Client: The target is a DUF7344 domain-containing protein from Halobacteria.

Target sequence: MCELQSVFRALADTRRRAALSCLQKHQTVFLPDLAEHVAEQERGTDVTTISEEWVRDVYFSLYHKHVPRLEEANLVQYEQSDDVVVKTDRVGEALMEVREAVDSLRQTS

Starting binder: QILSPNNSHLSAEIWQRYRREAEEIEANEELSRRVVEQLDDDEDELAGMSADEMRRMIDDLLAAANQ

Computed backbone of the complex, before any changes:
């Protein structure tokens, strides 16, 4: 059973949504690569023009906060030995359940 | 399918250092709590979204799987 509140909480942050979008496209991503893609999306520019400190801060936030929250929602698994984030098979179902809940709100507005 | 670095200009040594620092912070409860507090600058962004905005956000995430 997918826990709807956990999925809503996982989607409540721009950085977590950027990470999940990347994993939707690529299924398995090294955490450093995920950090660079998120940093590029946030700055709207190529990662080579982004400060090392910003990229490091994105990596740390993914490692300590965002990836754990995505794991709590069963959207990803972190493989620490290879520093790799893997999309789970539950993502599609979880997103469709949240979409149904949102559609219900739109109908009752 | 694993996404390979395209434009990374940081060396493997720098990334290994960041990983070790992250692991050291995680092993120390006080440091871990302080780091998460400093990184916890997000609010519940969904509280500020209309239902239409949330629907579009969800549809975009679903569509990413087809790309």
């Amino acid at each position: 059973m997918c826990e709807l509140q956990s999925v809503f909480r996982a989607l409540a942050d721009t950085r977590r949504r950027a990470a999940l979008s990347c994993l939707q496209k690529h299924q398995t991503v090294f955490l450093p690569d995920l950090a660079e893609h998120v940093a590029e999306q946030e700055r709207g520019t190529d990662v080579t023009t982004i400060s090392e400190e910003w990229v490091r801060d994105v990596y740390f936030s993914l490692y300590h906060k965002h990836v754990p929250r995505l794991e709590e929602a069963n959207l990803v698994q972190y493989e620490q030995s290879d520093d790799v984030v893997v999309k789970t098979d539950r993502v599609g179902e979880a997103l469709m359940e949240v979409r149904e809940a949102v559609d219900s709100l739109r109908q009752t507005s | 399918q694993i996404l390979s670095p395209n434009n990374s200009h940081l060396s493997a040594e720098i990334w290994q250092r960041y990983r070790r620092e992250a692991e050291e912070i995680e092993a120390n409860e006080e440091l871990s709590r302080r780091v998460v507090e400093q990184l916890d600058d997000d609010e519940d962004e969904l509280a500020g979204m209309s239902a239409d905005e949330m629907r579009r956000m969800i549809d975009d995430l679903l569509a990413a799987a087809n790309q």

Consultant: All the structures and outcomes here are computed predictions about the binding interface, not measurements.

Client: What happens with binder Glu21 to Asp? The glutamate, in helix 1, only grazes the target's Arg56 and Phe60.

Consultant: Predicted affinity holds about level, so the starting design remains the incumbent, our best so far. The shorter aspartate keeps the charge and just brushes target Phe60. There is probably little contact to lose.

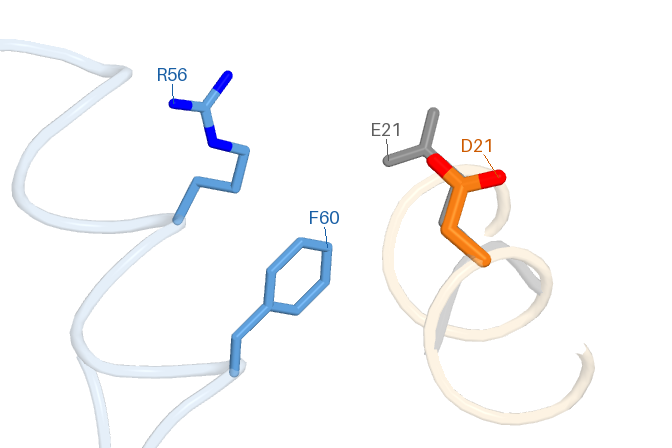
Binder Glu21 to Asp beside target Arg56 and Phe60, with the old side chain gray, the new one orange and target residues blue. In every panel, a dashed line is a polar contact in that particular model; some don't hold up in repeat predictions, and the text doesn't count them.

Client: In helix 3, binder Ala64 rests against target Gln24 and Lys25. What about Ala64 to Asp?

Consultant: The variant ranks about the same and is set aside. Aspartate keeps those contacts and hydrogen-bonds to target Ser21, but the cost of stripping water from its charge may cancel that gain.

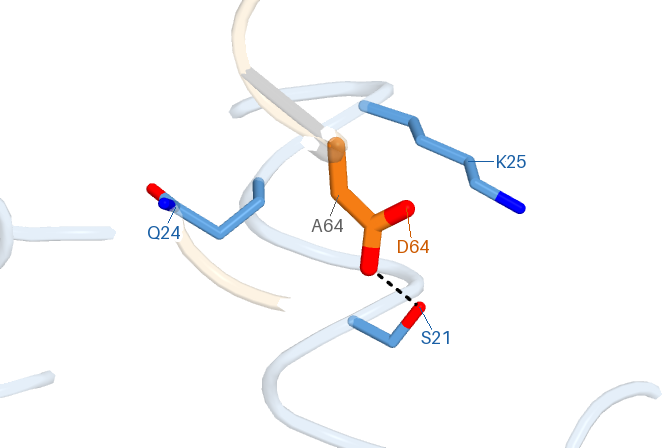
Binder Ala64 to Asp, with target Ser21, Gln24 and Lys25.

Client: And binder Glu43 to Arg, at a loop position that hardly reaches target Ala12?

Consultant: The prediction is essentially unchanged, and the incumbent stays. Arginine is just as peripheral, which likely explains why reversing the charge matters so little.

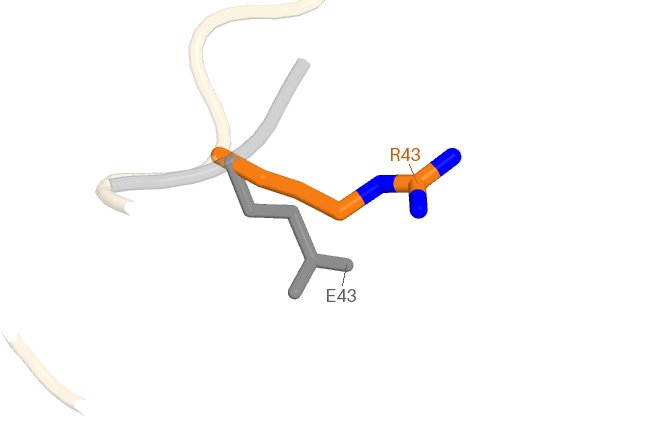
Binder Glu43 to Arg, with no target residue near enough to draw.

Client: Suppose the binder takes Tyr18 to Leu and Glu21 to Ile together. The tyrosine, in helix 1, hydrogen-bonds to target Glu52 and lies against Glu52, Arg56 and Tyr59, while the glutamate skims target Arg56 and Phe60.

Consultant: That pair comes out behind in the prediction and is dropped. Both new side chains meet target Phe60, and leucine retains Arg56 and Tyr59 but loses Glu52. Giving up the aromatic ring and its hydrogen bond is a plausible cause, though the mutations cannot be judged separately.

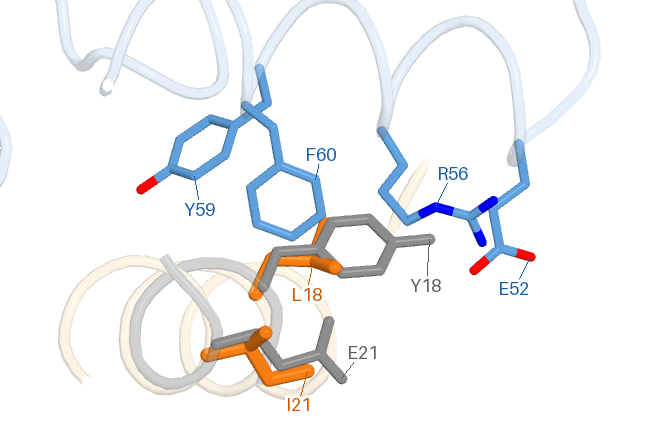
Binder Tyr18 to Leu and Glu21 to Ile, near target Glu52, Arg56, Tyr59 and Phe60.

Client: At the binder's tip, Gln1 makes backbone hydrogen bonds with target His26 and Thr28. How does Gln1 to Arg fare?

Consultant: It ranks alongside the incumbent and is not adopted. The bond to target His26 survives and the one to Thr28 goes. A chain end is often mobile, so that bond may be worth little.

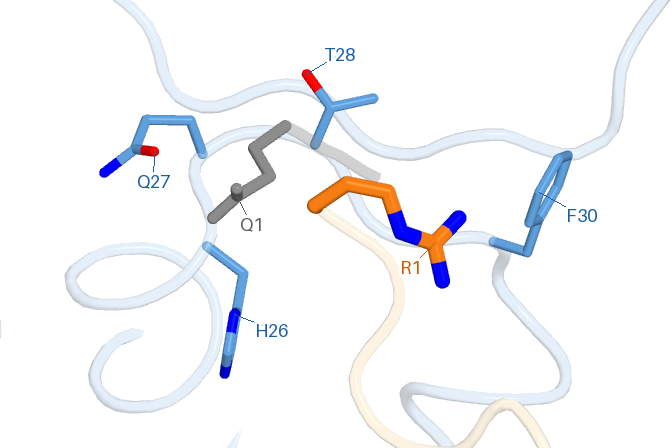
Binder Gln1 to Arg, with target His26, Gln27, Thr28 and Phe30.

Client: What about binder Tyr18 to Arg with Arg55 to Ala? The tyrosine sits on target Glu52, Arg56 and Tyr59. Binder Arg55, in helix 3, forms a salt bridge with target Asp103, close to the positive Arg99 and Arg106.

Consultant: Together they are predicted to impair binding, so neither is kept. The new arginine makes only glancing contacts, while the alanine still touches target Arg99 but cannot bridge to Asp103. A flexible, positive side chain probably replaces a ring poorly beside target Arg56, although either mutation could contribute.

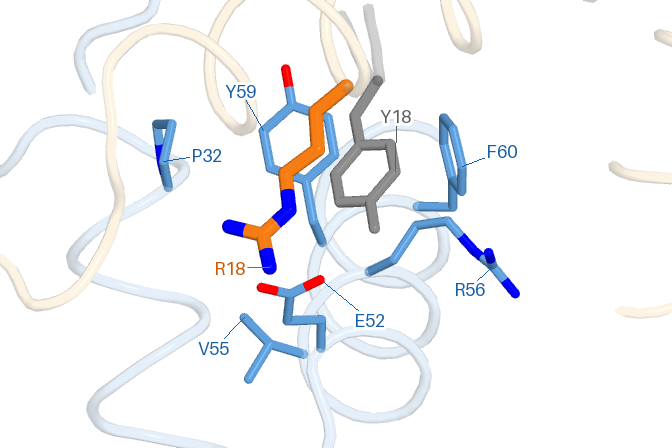
Binder Tyr18 to Arg, among target Glu52, Val55, Arg56, Tyr59 and Phe60.

Client: Ser8, in the binder's opening loop, touches and hydrogen-bonds to target Glu36. What does Ser8 to Thr do?

Consultant: It is predicted to boost binding, and this variant becomes the incumbent. Threonine gives up the hydrogen bond but nestles against target Pro32, Asp33 and Glu36. The backbones of binder His9 and Leu10 now bond to that glutamate, and Leu10 reaches target Val55. The added methyl group may settle the loop into a closer fit.

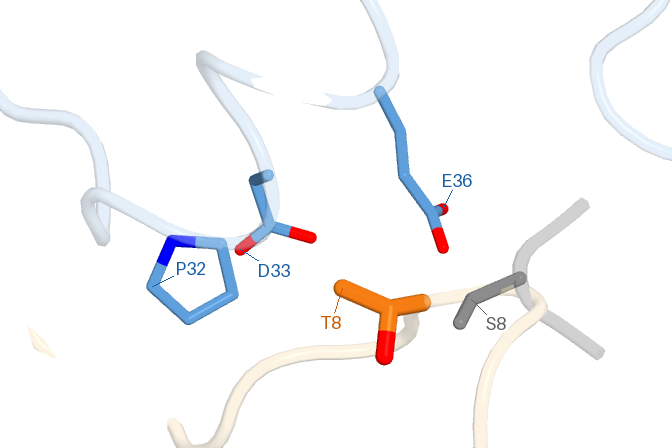
Binder Ser8 to Thr, with target Pro32, Asp33 and Glu36.

Client: With Thr8 in place, what about binder Tyr18 to Trp? That replaces the ring lying on target Glu52, Arg56 and Tyr59 and hydrogen-bonding to Glu52.

Consultant: Predicted affinity rises, and Trp18 is carried forward. It loses the hydrogen bond, yet keeps those neighbours and adds target Val55, while binder Trp15 gains target Ala35. This suggests that broad aromatic coverage is worth more here than the tyrosine's hydroxyl.

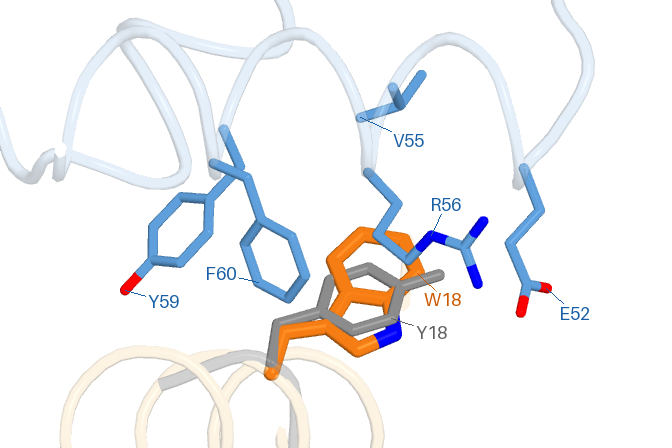
Binder Tyr18 to Trp, beside target Glu52, Val55, Arg56, Tyr59 and Phe60.

Client: Now take binder His9 to Asn with Trp18 to Met. The histidine touches target Val47 and Thr48 and bonds through its backbone to Glu36; the tryptophan covers target Glu52, Val55, Arg56 and Tyr59.

Consultant: The variant ranks far lower and is discarded. Asparagine scarcely reaches target Thr48, methionine holds only Arg56 and Tyr59, and binder Thr8 slips off target Pro32 and Asp33. Thinner packing across adjoining patches probably explains the large drop, but each mutation's share is unknown.

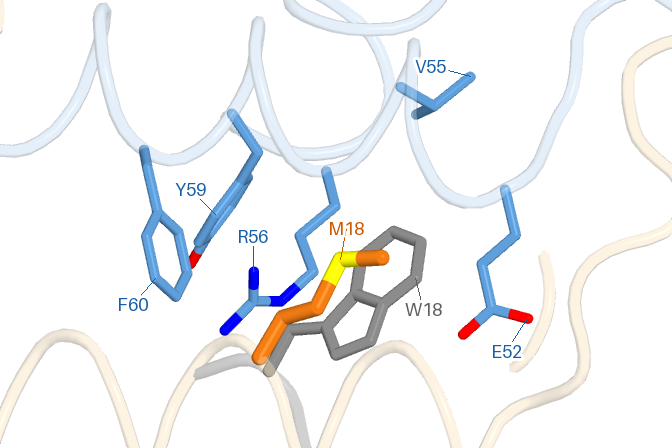
Binder Trp18 to Met, with target Glu52, Val55, Arg56, Tyr59 and Phe60.

Client: In helix 2, binder Val35 leans on target His64. Does Val35 to Met change anything?

Consultant: Predicted binding stays much the same, so valine remains. Methionine reaches target Phe60 as well as His64, but ordering a more flexible side chain may offset the added contact.

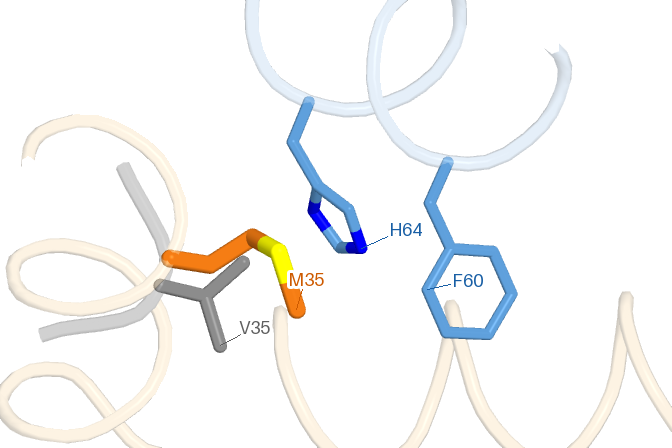
Binder Val35 to Met, near target Phe60 and His64.

Client: And binder Leu62 to Glu? This helix 3 leucine lies against target Leu95, Met96 and Arg99.

Consultant: It comes out even in the prediction and is not retained. Glutamate keeps target Leu95, loses Met96 and forms a salt bridge with Arg99. Elsewhere, binder Asp52 loses its bridge to target Arg106. The gains and losses seem to balance.

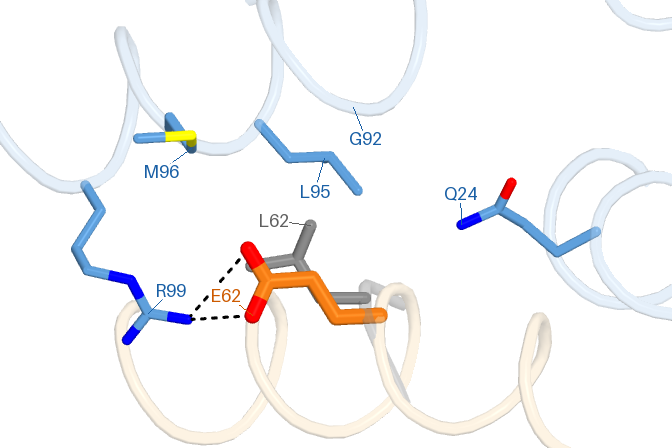
Binder Leu62 to Glu, with target residues including Leu95, Met96 and Arg99.

Client: Binder Arg17, in helix 1, only brushes target Glu52 in the incumbent. What of Arg17 to His?

Consultant: That mutation is predicted to diminish binding, so arginine stays. Histidine has no lasting contact with the target. Binder Leu10 loses its backbone bond to target Glu36, but binder Glu21 gains a salt bridge with target Arg56. These mixed changes do not clearly explain the result.

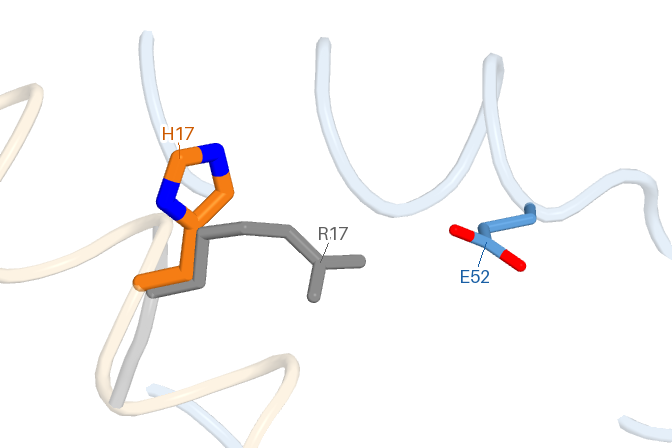
Binder Arg17 to His, beside target Glu52.

Client: How about binder Ser32 to His with Ile58 to Val? The serine, in helix 2, makes no consistent contact, and the isoleucine, in helix 3, sits against target Leu95, Val98 and Arg99.

Consultant: The pair comes out ahead in the prediction, and both join the incumbent. Histidine settles against target His64, while the smaller valine keeps the isoleucine's partners. The new ring contact may help, as may an easier fit for valine, but neither can be credited alone.

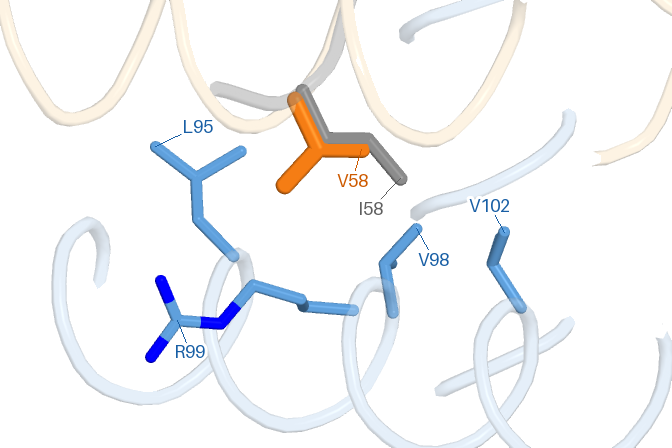
Binder Ile58 to Val, with target Leu95, Val98, Arg99 and Val102.

Client: Trp15, in the binder's helix 1, spans target Pro32, Ala35, Glu36, Val55 and Tyr59. What happens with Trp15 to Val?

Consultant: Predicted affinity falls, and the incumbent stands. Valine reaches only target Pro32, and binder Thr8 loses its packing too. A small branched side chain apparently cannot fill the space or support the neighbouring loop.

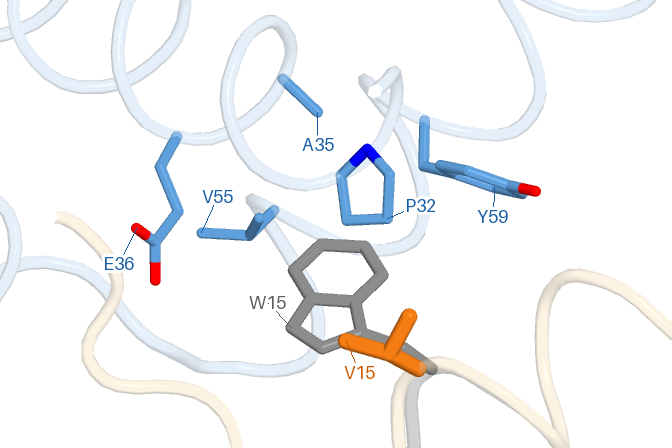
Binder Trp15 to Val, among target Pro32, Ala35, Glu36, Val55 and Tyr59.

Client: Further along that helix, binder Glu26 touches and hydrogen-bonds to target Tyr63. What about Glu26 to Gln?

Consultant: The ranking hardly moves, so glutamate is kept. The neutral amide makes the same contacts, suggesting that this interaction does not need a negative charge.

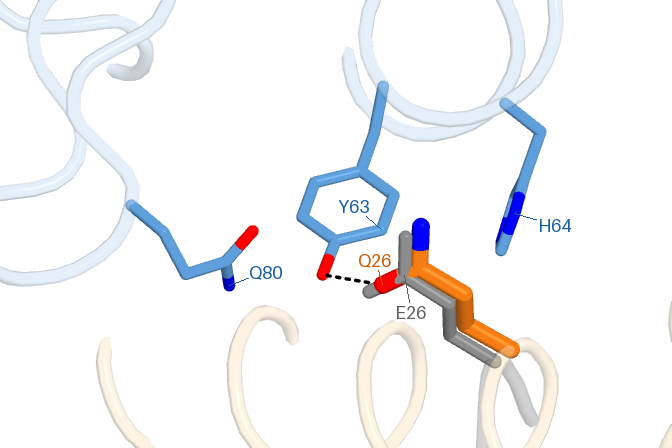
Binder Glu26 to Gln, with target Tyr63, His64 and Gln80.

Client: And binder Trp15 to Leu, replacing the ring that meets target Pro32, Ala35, Glu36, Val55 and Tyr59?

Consultant: This variant ranks lower and is left behind. Leucine touches only target Pro32, while binder Leu10 loses its bond to target Glu36 and its contact with Val55. As with valine, being hydrophobic seems insufficient without tryptophan's size and flat shape.

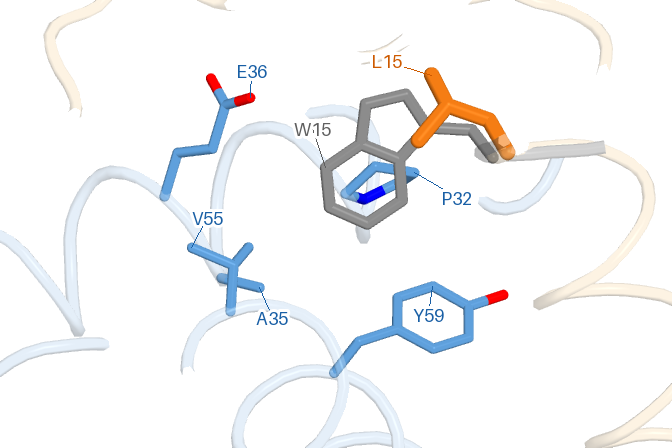
Binder Trp15 to Leu, beside target Pro32, Ala35, Glu36, Val55 and Tyr59.

Client: What if binder Trp15 to Tyr accompanies Trp18 to Lys? Both tryptophans touch target Val55 and Tyr59, with the first extending to Pro32, Ala35 and Glu36, and the second to Glu52 and Arg56.

Consultant: Predicted affinity falls sharply, and both tryptophans stay. The binder shifts on the target, neither new residue keeps a stable contact, and binder Thr8 loses its packing. The two large rings probably anchor this region together, though the variant cannot tell us how tyrosine would do alone.

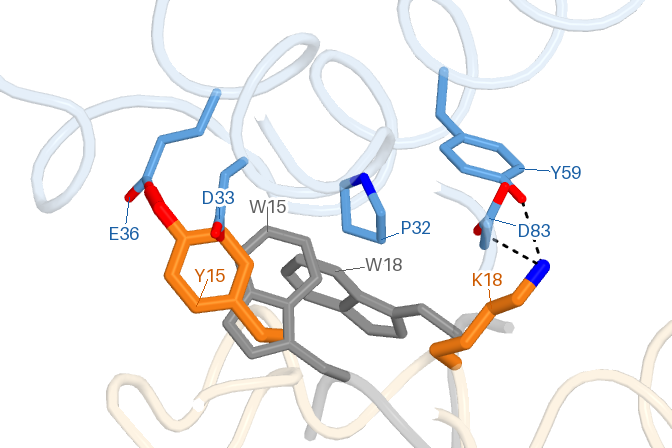
Binder Trp15 to Tyr and Trp18 to Lys, with the old binder overlaid on the new pose near target Pro32, Asp33, Glu36, Tyr59 and Asp83.

Client: Binder Arg55 bridges to target Asp103 while pressing against the like-charged Arg99 and Arg106. How does Arg55 to Glu do?

Consultant: It roughly ties with the incumbent in the prediction and is not taken up. Glutamate forms salt bridges with target Arg99 and Arg106 but now sits near the negative Asp103. On this mixed patch, either charge appears to bring both attraction and repulsion.

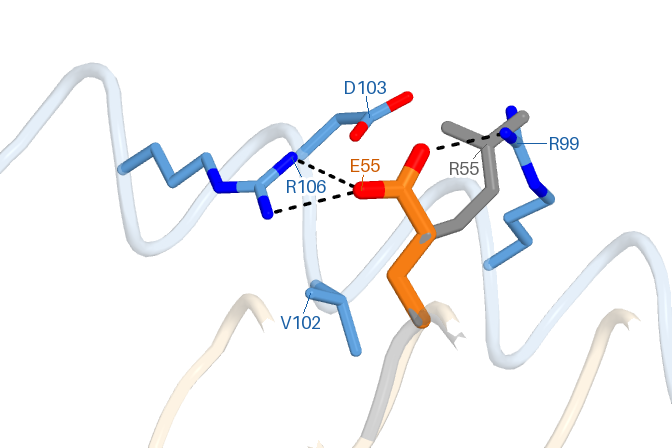
Binder Arg55 to Glu, with target Arg99, Val102, Asp103 and Arg106.

Client: Which design is best overall?

Consultant: It is the binder carrying Ser8 to Thr, Tyr18 to Trp, Ser32 to His and Ile58 to Val. It ranks far higher than the start, and its interface is predicted with confidence, although whether it really binds is unknown.

Final binder: QILSPNNTHLSAEIWQRWRREAEEIEANEELHRRVVEQLDDDEDELAGMSADEMRRMVDDLLAAANQ

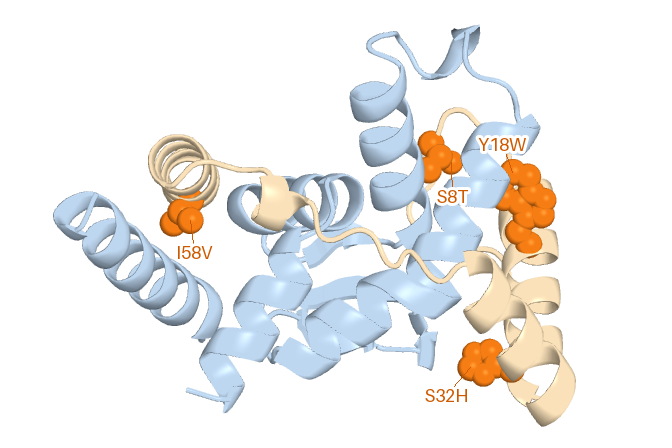
The whole final complex, with the target pale blue, the binder pale orange and side chains that differ from the start as orange spheres.

Client: So what does this target want from a binder?

Consultant: Above all, the predictions favor tryptophans at binder positions 15 and 18, covering the target surface around Pro32, Val55 and Tyr59. Beside them, they favor threonine over serine at binder position 8, in a loop whose backbone bonds to target Glu36. Binder His32 and Val58 are favored as a pair, one facing target His64 and the other the hydrophobic patch at Leu95 and Val98.

The modelled interface also uses binder Leu46, Met54, Met57 and Leu61 for nonpolar packing, and binder Glu45 for polar bonds around target Thr14 and Arg17, though no variant tests these. Binder position 26 accepts either an acid or an amide as a partner for target Tyr63.

The predictions argue against smaller aliphatic residues at binder position 15 and histidine in place of binder Arg17. Every variant without an aromatic ring at binder position 18 also comes out behind, although each carries a second mutation. New hydrogen bonds or salt bridges at binder positions 55, 62 and 64 bring no clear predicted gain, so the favored priority is broad, close aromatic packing with a well-seated loop beside it.